The target is an archaeal tRNA/rRNA methyltransferase SpoU type domain-containing protein.

Target sequence: MISIVLISPITPGNIGAIARAMKNFDFKELILVNPRCDHISKEAMDRASHAKDILKKAKKMAFNEVLERFDYIVGTTSKISTDYNIPRCPISPEQFAEKLDEIKGKTKFALLFGNESFGLTNKEIDGCDFMITVPSSKDYPALNLSHSAAIILYEIYARKGRKKVTKEIWPITNKEKKQIAKMVDNVLDSMIFETKERKDTQRKVWKKMVGKSFMTRREAYALMGFLKKILQRKFR

Starting minibinder: RKVSDFFSEEDVEYMAENFSPSDAPIVKLFLDLIALKLANDGMDAEEAQRQADALFELYQRVLEARLAR

A model of the two together, with the target as the first chain:
């Protein structure tokens, strides 16, 4: 299940257009975090056309509530991260859609779209498991919020009509991800770093990598067992 | 002290046979964490990293053999 989450939307017309794209591609749940406009205004309702029901059923949530209710938090961005040795860069809508075909069960996804003016804040990005970017021309890279949403929703929808992935994955939930994060924190806390920033970078790398991996419970418990060995052993 | 005291060749082979191929970045990150921890605890940093790299090479060889089947 994928819920569409708009963070601090300013323009009612964009919310309406996104609701219309949601209806076109069979997405049903809209969540608003800190909306700065009326999502049921005439402007929003007119732009939604036959998708007015999505606007009327939309839920308002706090950002921290979103972080707790979903298994995976997927952000969207127009920026490409700096290079790292580990795949932490934003993925494409097509790559995300491919991974979704492999995932089974009742995994809950929140797909976050940032503010029209500023996108997602750094704090909001830190709450995401990974990021998606829609590739665009370097000469004119600024996609409208509703257009980028429509492209992403289309890629997910269109993948359903293609040949199915042959393997099935039941990924871990937010509970197990928090357990791994705690164990990683304990290992990092037992170490001396030149700066707090270098330690915090390690935490972020681990969070993003675990989020992108879609580990099964078996894999996660094996990893946690190995992390426990690090915590319990002393250098001879 | 060795990286293999925390993550043996047998453990590496288990991950290579049983983890999704898409988990390779996690395996790398984990081996690098062990090397960093051992270096922090007094082991020579270049030697710790060399041992972690050798184990990751073993992971890759076992994974490649698995995928060829």
């Amino acid at each position: 299940m994928i819920s569409i989450v708009l963070i601090s939307p300013i323009t009612p017309g964009n919310i309406g257009a996104i609701a219309r794209a949601m209806k076109n591609f069979d997405f049903k749940e809209l969540i608003l975090v800190n909306p700065r406009c009326d999502h049921i205004s005439k402007e929003a309702m007119d732009r939604a056309s036959h998708a007015k029901d999505i606007l009327k059923k939309a839920k308002k949530m706090a950002f921290n509530e979103v972080l707790e209710r979903f298994d995976y938090i997927v952000g969207t961005t127009s920026k490409i991260s700096t290079d790292y040795n580990i795949p932490r860069c934003p993925i494409s809508p097509e790559q995300f859609a491919e991974k979704l075909d492999e995932i089974k069960g009742k995994t809950k996804f929140a797909l976050l779209f940032g503010n029209e003016s500023f996108g997602l804040t750094n704090k909001e990005i830190d709450g995401c498991d990974f990021m998606i970017t829609v590739p665009s021309s370097k000469d004119y890279p600024a996609l409208n919020l509703s257009h980028s949403a429509a492209i992403i929703l289309y890629e997910i929808y269109a993948r359903k009509g293609r040949k199915k992935v042959t393997k099935e994955i039941w990924p871990i939930t937010n509970k197990e991800k928090k357990q791994i994060a705690k164990m990683v924190d304990n290992v990092l806390d037992s170490m001396i770093f030149e700066t707090k920033e270098r330690k915090d970078t390690q935490r972020k790398v681990w969070k993003k990598m675990v989020g992108k991996s879609f580990m099964t419970r078996r894999e996660a418990y094996a990893l946690m067992g190995f992390l426990k060995k690090i915590l319990q052993r002393k250098f001879r | 002290r060795k990286v293999s005291d925390f993550f043996s060749e047998e453990d590496v082979e288990y991950m290579a046979e049983n983890f999704s191929p898409s988990d390779a970045p996690i395996v790398k990150l984990f081996l690098d964490l062990i090397a960093l921890k051992l270096a922090n605890d007094g082991m020579d940093a270049e030697e710790a990293q060399r041992q972690a790299d050798a184990l990751f090479e073993l992971y890759q060889r076992v994974l490649e053999a698995r995928l060829a089947r």

All structures and binding effects here, however plausible, were computed rather than measured.

The first mutant of the binder carried S20Y, P25M, F30I and L33F, and its predicted binding outlook was worse than the start's. Binder Phe30 had rested against target Trp206, Leu223, Phe226, Leu227 and Ile230, and binder Leu33 against target Val187 and Trp206. Reshaping both may have spoiled the hydrophobic fit, but the mutant could not be placed reliably, and the start was kept.

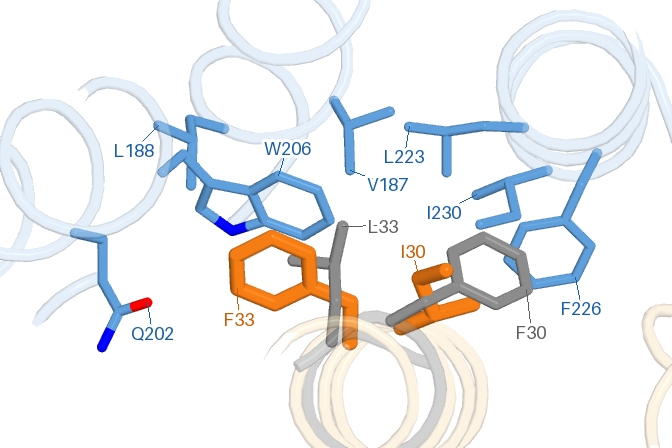
F30I and L33F near target Trp206 and Phe226, with old side chains gray, new ones orange and target residues blue. Throughout, dashed lines are the polar contacts of just the one model drawn; the text counts only contacts that most of the models share.

With M15L, D23Y and K37V, the binder was predicted to engage the target far more strongly than the start did. Binder Asp23 had put a negative charge beside target Glu219, whereas tyrosine lay against that glutamate and hydrogen-bonded to its backbone. Binder Val37 kept the lysine's contact with target Met191 and added Ile230 and Arg233, while binder Leu15 stayed on target Phe226. Less repulsion and better packing plausibly outweighed losses elsewhere, including binder Asp11's salt bridge to target Lys229. All three mutations were carried forward.

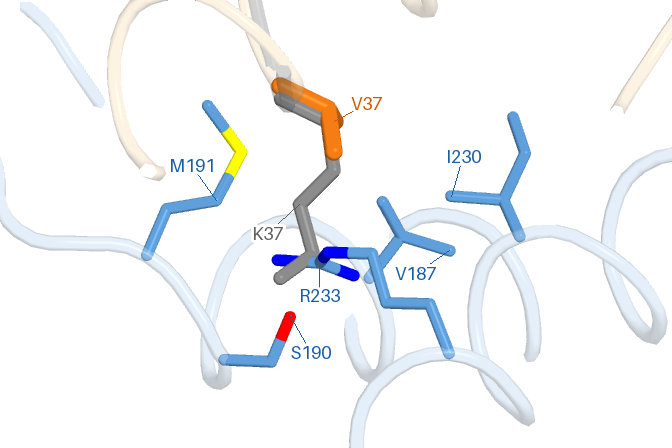
K37V beside target Met191, Ile230 and Arg233.

For F7M, I26T, F30L and L36M, the computed result was a gain over the best design so far. Binder Met36 reached target Phe193 as well as Met191 and Gln202, perhaps helped by its flexibility, and binder Met7 remained on target Phe226. The binder's smaller Thr26 and Leu30 touched less of the target, the former keeping Met209 and Leu223, the latter giving up only Ile230. Binder Tyr23 also gained a hydrogen bond to the backbone of target Leu223. No single mutation could be credited, and all four were carried forward.

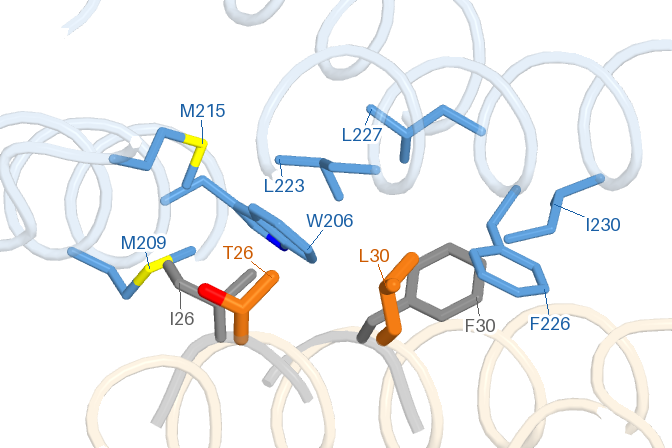
F30L and I26T among target Trp206, Met209, Leu223 and Phe226.

Adding R1I, D5Q, F19W and V37I made the modelled interaction suffer badly. Binder Trp19 reached target Leu223 but left Arg218, and binder Ile37 added target Val187. Meanwhile, binder Asn18 lost its backbone hydrogen bond to target Arg218, and binder Thr26 left target Met209. The bulkier side chains may have nudged their neighbours out of place, and the set was dropped.

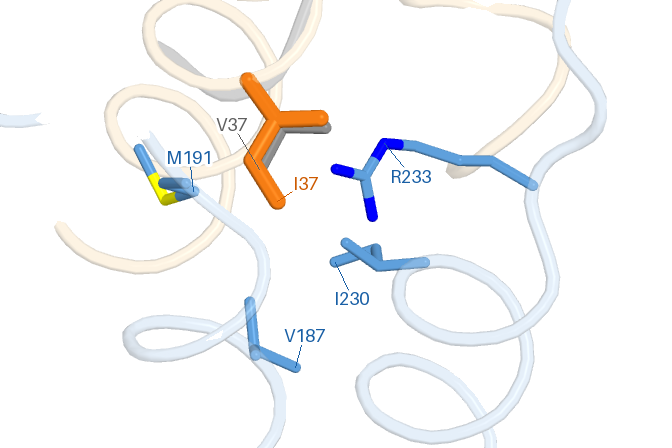
V37I beside target Val187, Met191, Ile230 and Arg233.

With D5H, Y14N, L30H and L33E, the predicted outlook was strongly negative against the best design so far, and no dependable binding arrangement emerged. Binder Leu30 and Leu33 had both touched target Trp206, in a nonpolar patch where histidine and glutamate would probably be costly to bury. The tyrosine that hydrogen-bonded to target Arg218 was also gone.

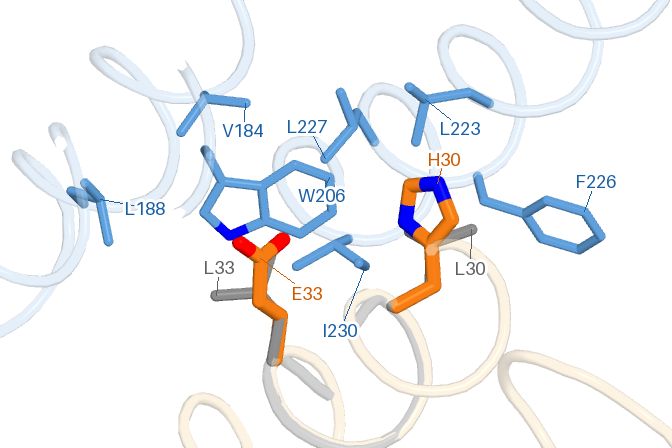
L30H and L33E, laid onto the earlier design's pose, near target Trp206 and Leu227.

The R1K, M7G, L33Y and M36Q mutant was expected to bind far less strongly than the best design so far. Its placement was uncertain, but glycine removed a side chain that had covered target Phe226. Tyrosine may also have been too large for the space by target Val187 and Trp206, and glutamine too polar for target Met191 and Phe193.

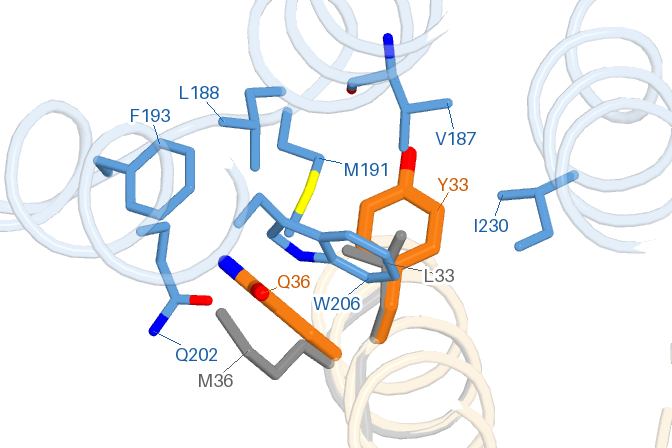
L33Y and M36Q, superimposed on the earlier pose, near target Val187, Phe193 and Trp206.

For D5V, F19K, L33M and M36Y, the result was a large predicted loss, without a trustworthy complex to explain it. Binder Phe19 had lain against target Arg218, Glu219 and Ala222. Lysine gave up that broad ring surface, while tyrosine at binder position 36 may have crowded target Met191 and Phe193.

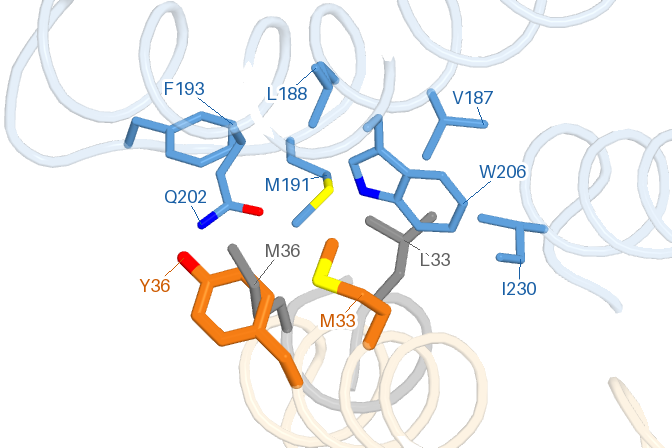
L33M and M36Y near target Met191, Phe193 and Trp206.

Under F6D, L15I and L33R, the computed interaction suffered severely, and the binder's position was unresolved. Arginine likely brought a charge into the greasy site by target Val187 and Trp206. Aspartate, in turn, lacked the ring that binder Phe6 had spread across target Lys229, Ile230 and Arg233.

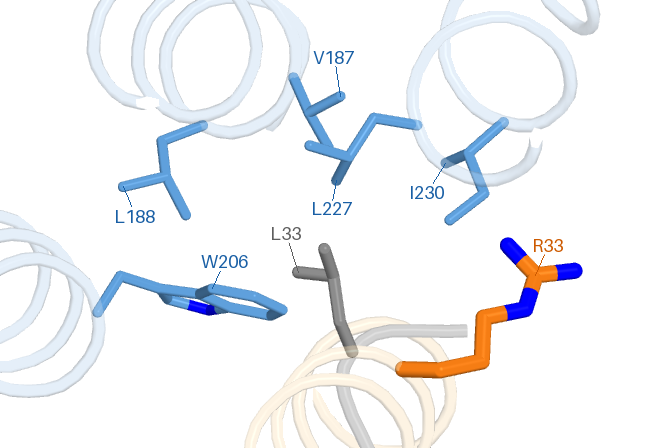
L33R, overlaid on the earlier pose, near target Val187, Leu188 and Trp206.

F6N, P25I and M36F gave a much poorer predicted outlook than the best design so far, with no reliable geometry. Binder Pro25 had only grazed target Met209, though replacing it could have altered the start of the binder's second helix. Losing the ring at binder position 6, or forcing one against target Met191 and Phe193, could also have contributed.

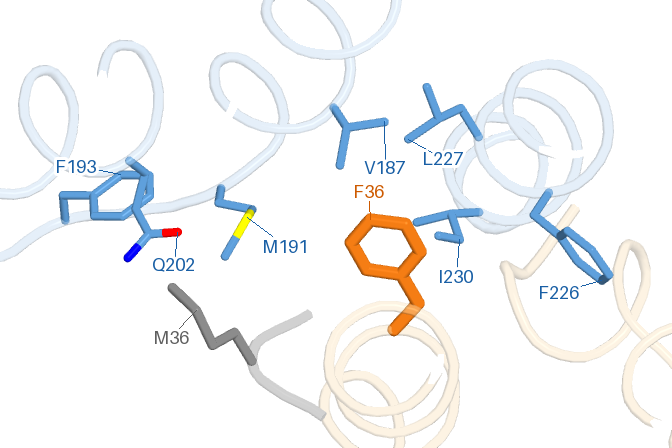
M36F, placed on the earlier pose, near target Met191, Phe193 and Gln202.

The F6I, Y23F, L29M and N40S mutant was predicted to engage the target about as strongly as the best design so far, which was retained. Binder Ile6 still touched target Ile230 and made a backbone hydrogen bond to Lys229. Binder Phe23 lost the tyrosine's hydrogen bonds but stayed against target Glu219, suggesting that the hydroxyl was dispensable in this combination. Binder Met29 kept the leucine's contacts with target Val205, Trp206 and Met209, and binder Ser40 preserved the hydrogen bond to the backbone of target Ile192.

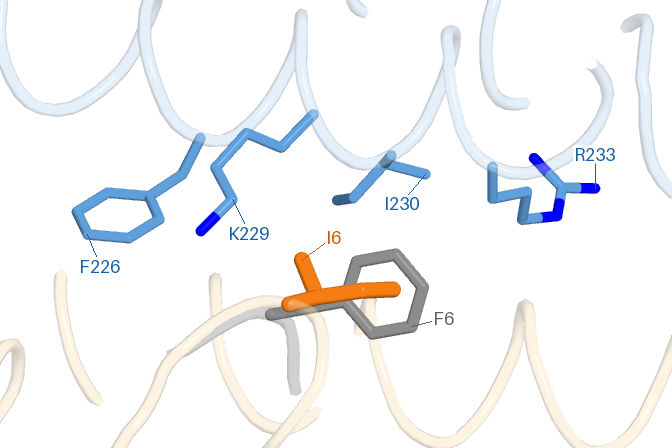
F6I beside target Lys229, Ile230 and Arg233.

With F19E, L29F, V37L and D41A, computed binding fell far below the best design so far. The new contacts could not be established, but alanine could not keep binder Asp41's salt bridge to target Arg233. Glutamate at binder position 19 may also have been repelled by target Glu219.

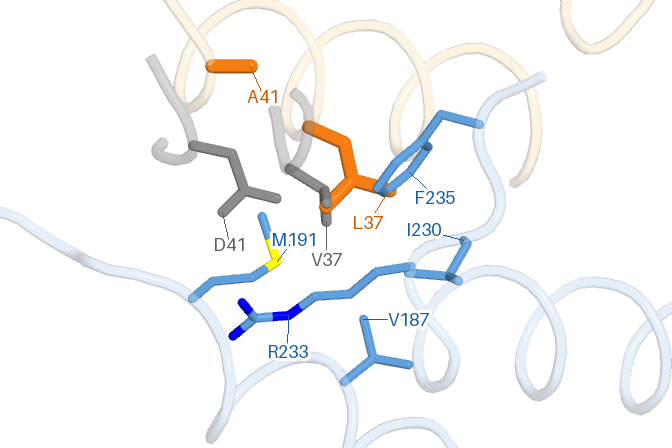
V37L and D41A near target Met191, Ile230 and Arg233.

F6D, F19D and Y23N sharply weakened the modelled interaction and left no convincing bound structure. Three aromatic side chains of the binder became small polar ones. Their target partners included Arg218, Glu219, Lys229 and Arg233, whose carbon stems probably offered useful packing surface despite the charged tips.

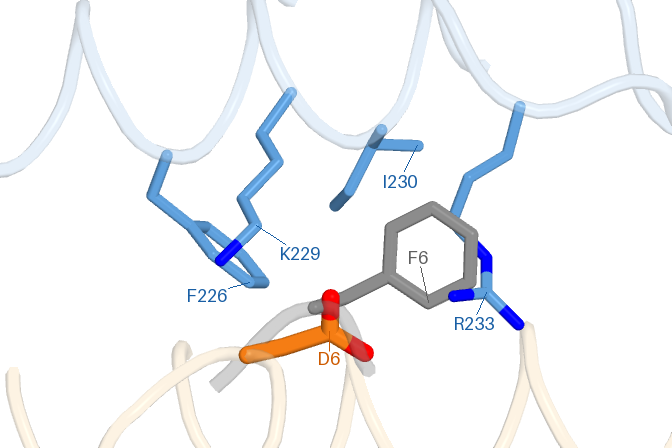
F6D beside target Lys229, Ile230 and Arg233.

For F6V, F19V, L29V and L33A, the predicted outlook was very unfavorable, and the docking was uncertain. Every replacement was nonpolar but smaller, so hydrophobicity alone seemed insufficient. The shortened side chains at binder positions 29 and 33 may have left gaps around target Trp206.

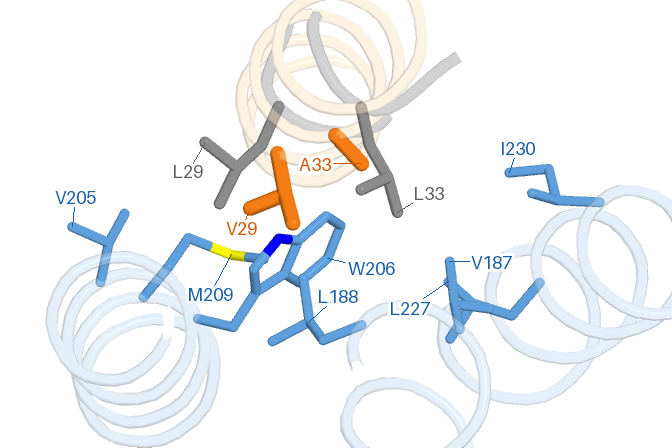
L33A and L29V, laid over the earlier pose, near target Val187, Trp206 and Met209.

The R1H, L33I and N40V mutant was expected to hold the target far more weakly than the best design so far, and it found no settled position. Isoleucine branches closer to the backbone than leucine, which may have fitted poorly by target Val187 and Trp206. Valine also lacked the polar side chain of binder Asn40, which had hydrogen-bonded to the backbone of target Ile192.

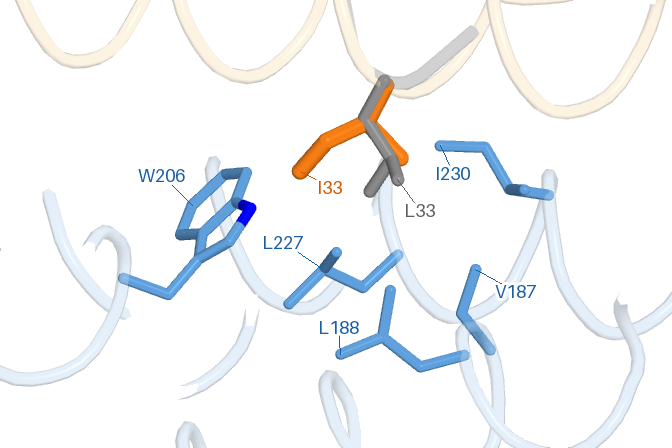
L33I, mapped onto the earlier pose, near target Val187, Leu188 and Trp206.

For R1E, F6Y, M36T and N40V, the outcome was a steep predicted loss, with the new interface undetermined. Threonine was probably too short to span target Met191, Phe193 and Gln202 as methionine had, and valine again removed the polar group beside target Ile192.

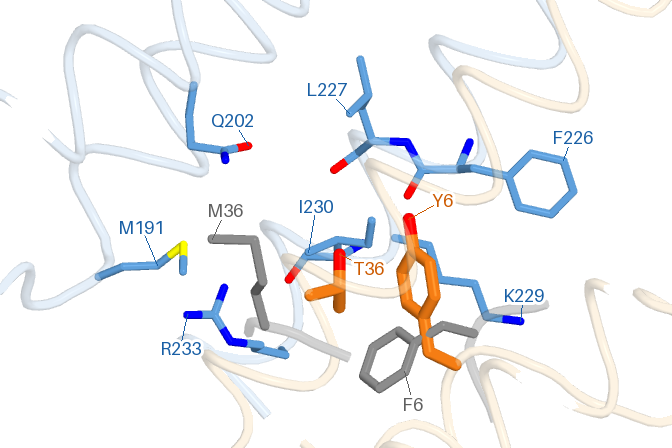
F6Y and M36T, set on the earlier pose, near target Met191, Gln202, Lys229 and Arg233.

With R1M, F6I, T26V and L29M, the computed interaction suffered greatly, and no credible complex formed. F6I and L29M had been tolerated in another combination, so suspicion fell on the other mutations or on the mix. Binder Arg1 had only brushed the target, whereas binder Thr26 sat against target Met209 and Leu223. The larger isoleucine had fitted there earlier, however, so the contacts did not explain the drop.

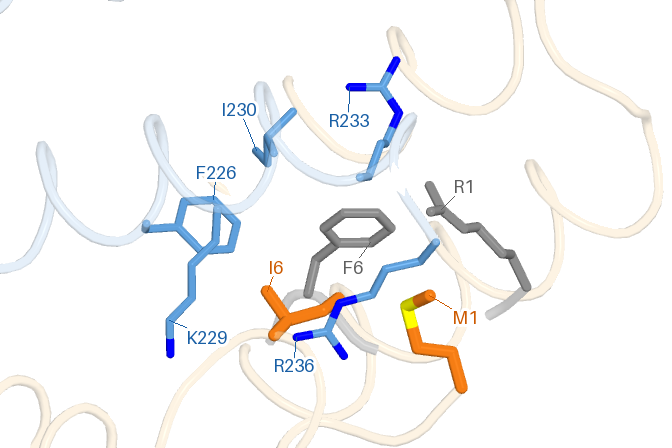
F6I and R1M near target Lys229, Arg233 and Arg236.

F6Y, F19L and L29V had a far worse predicted outlook than the best design so far. Binder Tyr6 kept the phenylalanine's contacts, but binder Leu19 no longer reached target Ala222. Binder Val29 lost target Val205 and Met209, keeping only Trp206. Thinner packing was a likely cause, although the mutations were not tested separately.

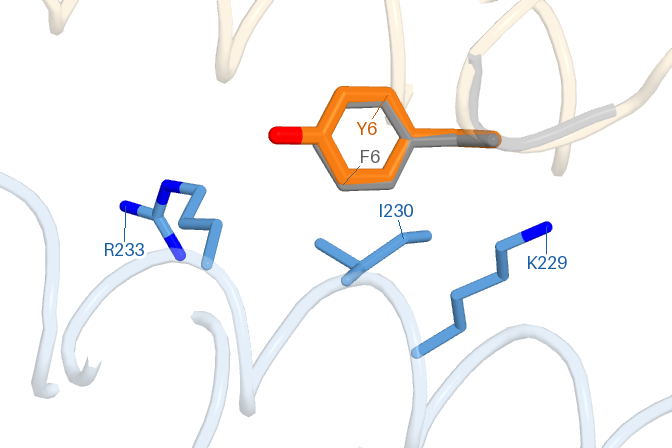
F6Y beside target Lys229, Ile230 and Arg233.

The best design overall carried F7M, M15L, D23Y, I26T, F30L, L36M and K37V. It was predicted to bind far better than the start, with a confidently modelled interface.

Final sequence: RKVSDFMSEEDVEYLAENFSPSYAPTVKLLLDLIAMVLANDGMDAEEAQRQADALFELYQRVLEARLAR

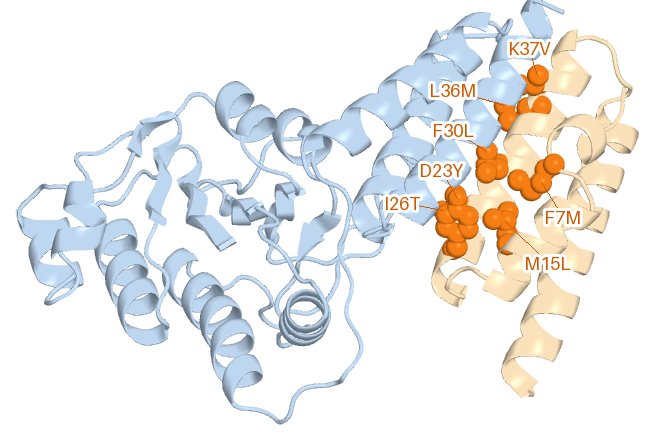
The whole final complex, with the target pale blue, the binder pale orange and side chains that differ from the start as orange spheres.

Since mutations always came in groups, the preferences at single positions remained inferences. The predictions favored a nonpolar helix face, with binder Leu29, Leu30 and Leu33 around target Trp206, and binder Met36 and Val37 over target Met191. Methionine was tolerated at binder position 29 in one combination, while every mutant that replaced binder Leu33 fared worse.

Around that core, they favored a sizeable hydrophobic residue at binder position 6, nonpolar residues at 7 and 15 against target Phe226, phenylalanine at 19, and an uncharged aromatic at 23 beside target Glu219. A hydrogen-bonding side chain at binder position 40 suited the backbone of target Ile192, and binder Asp41 paired with target Arg233. They disfavored charges in the core, acids beside target Glu219, and shrinking or overfilling the close-fitting hydrophobic positions.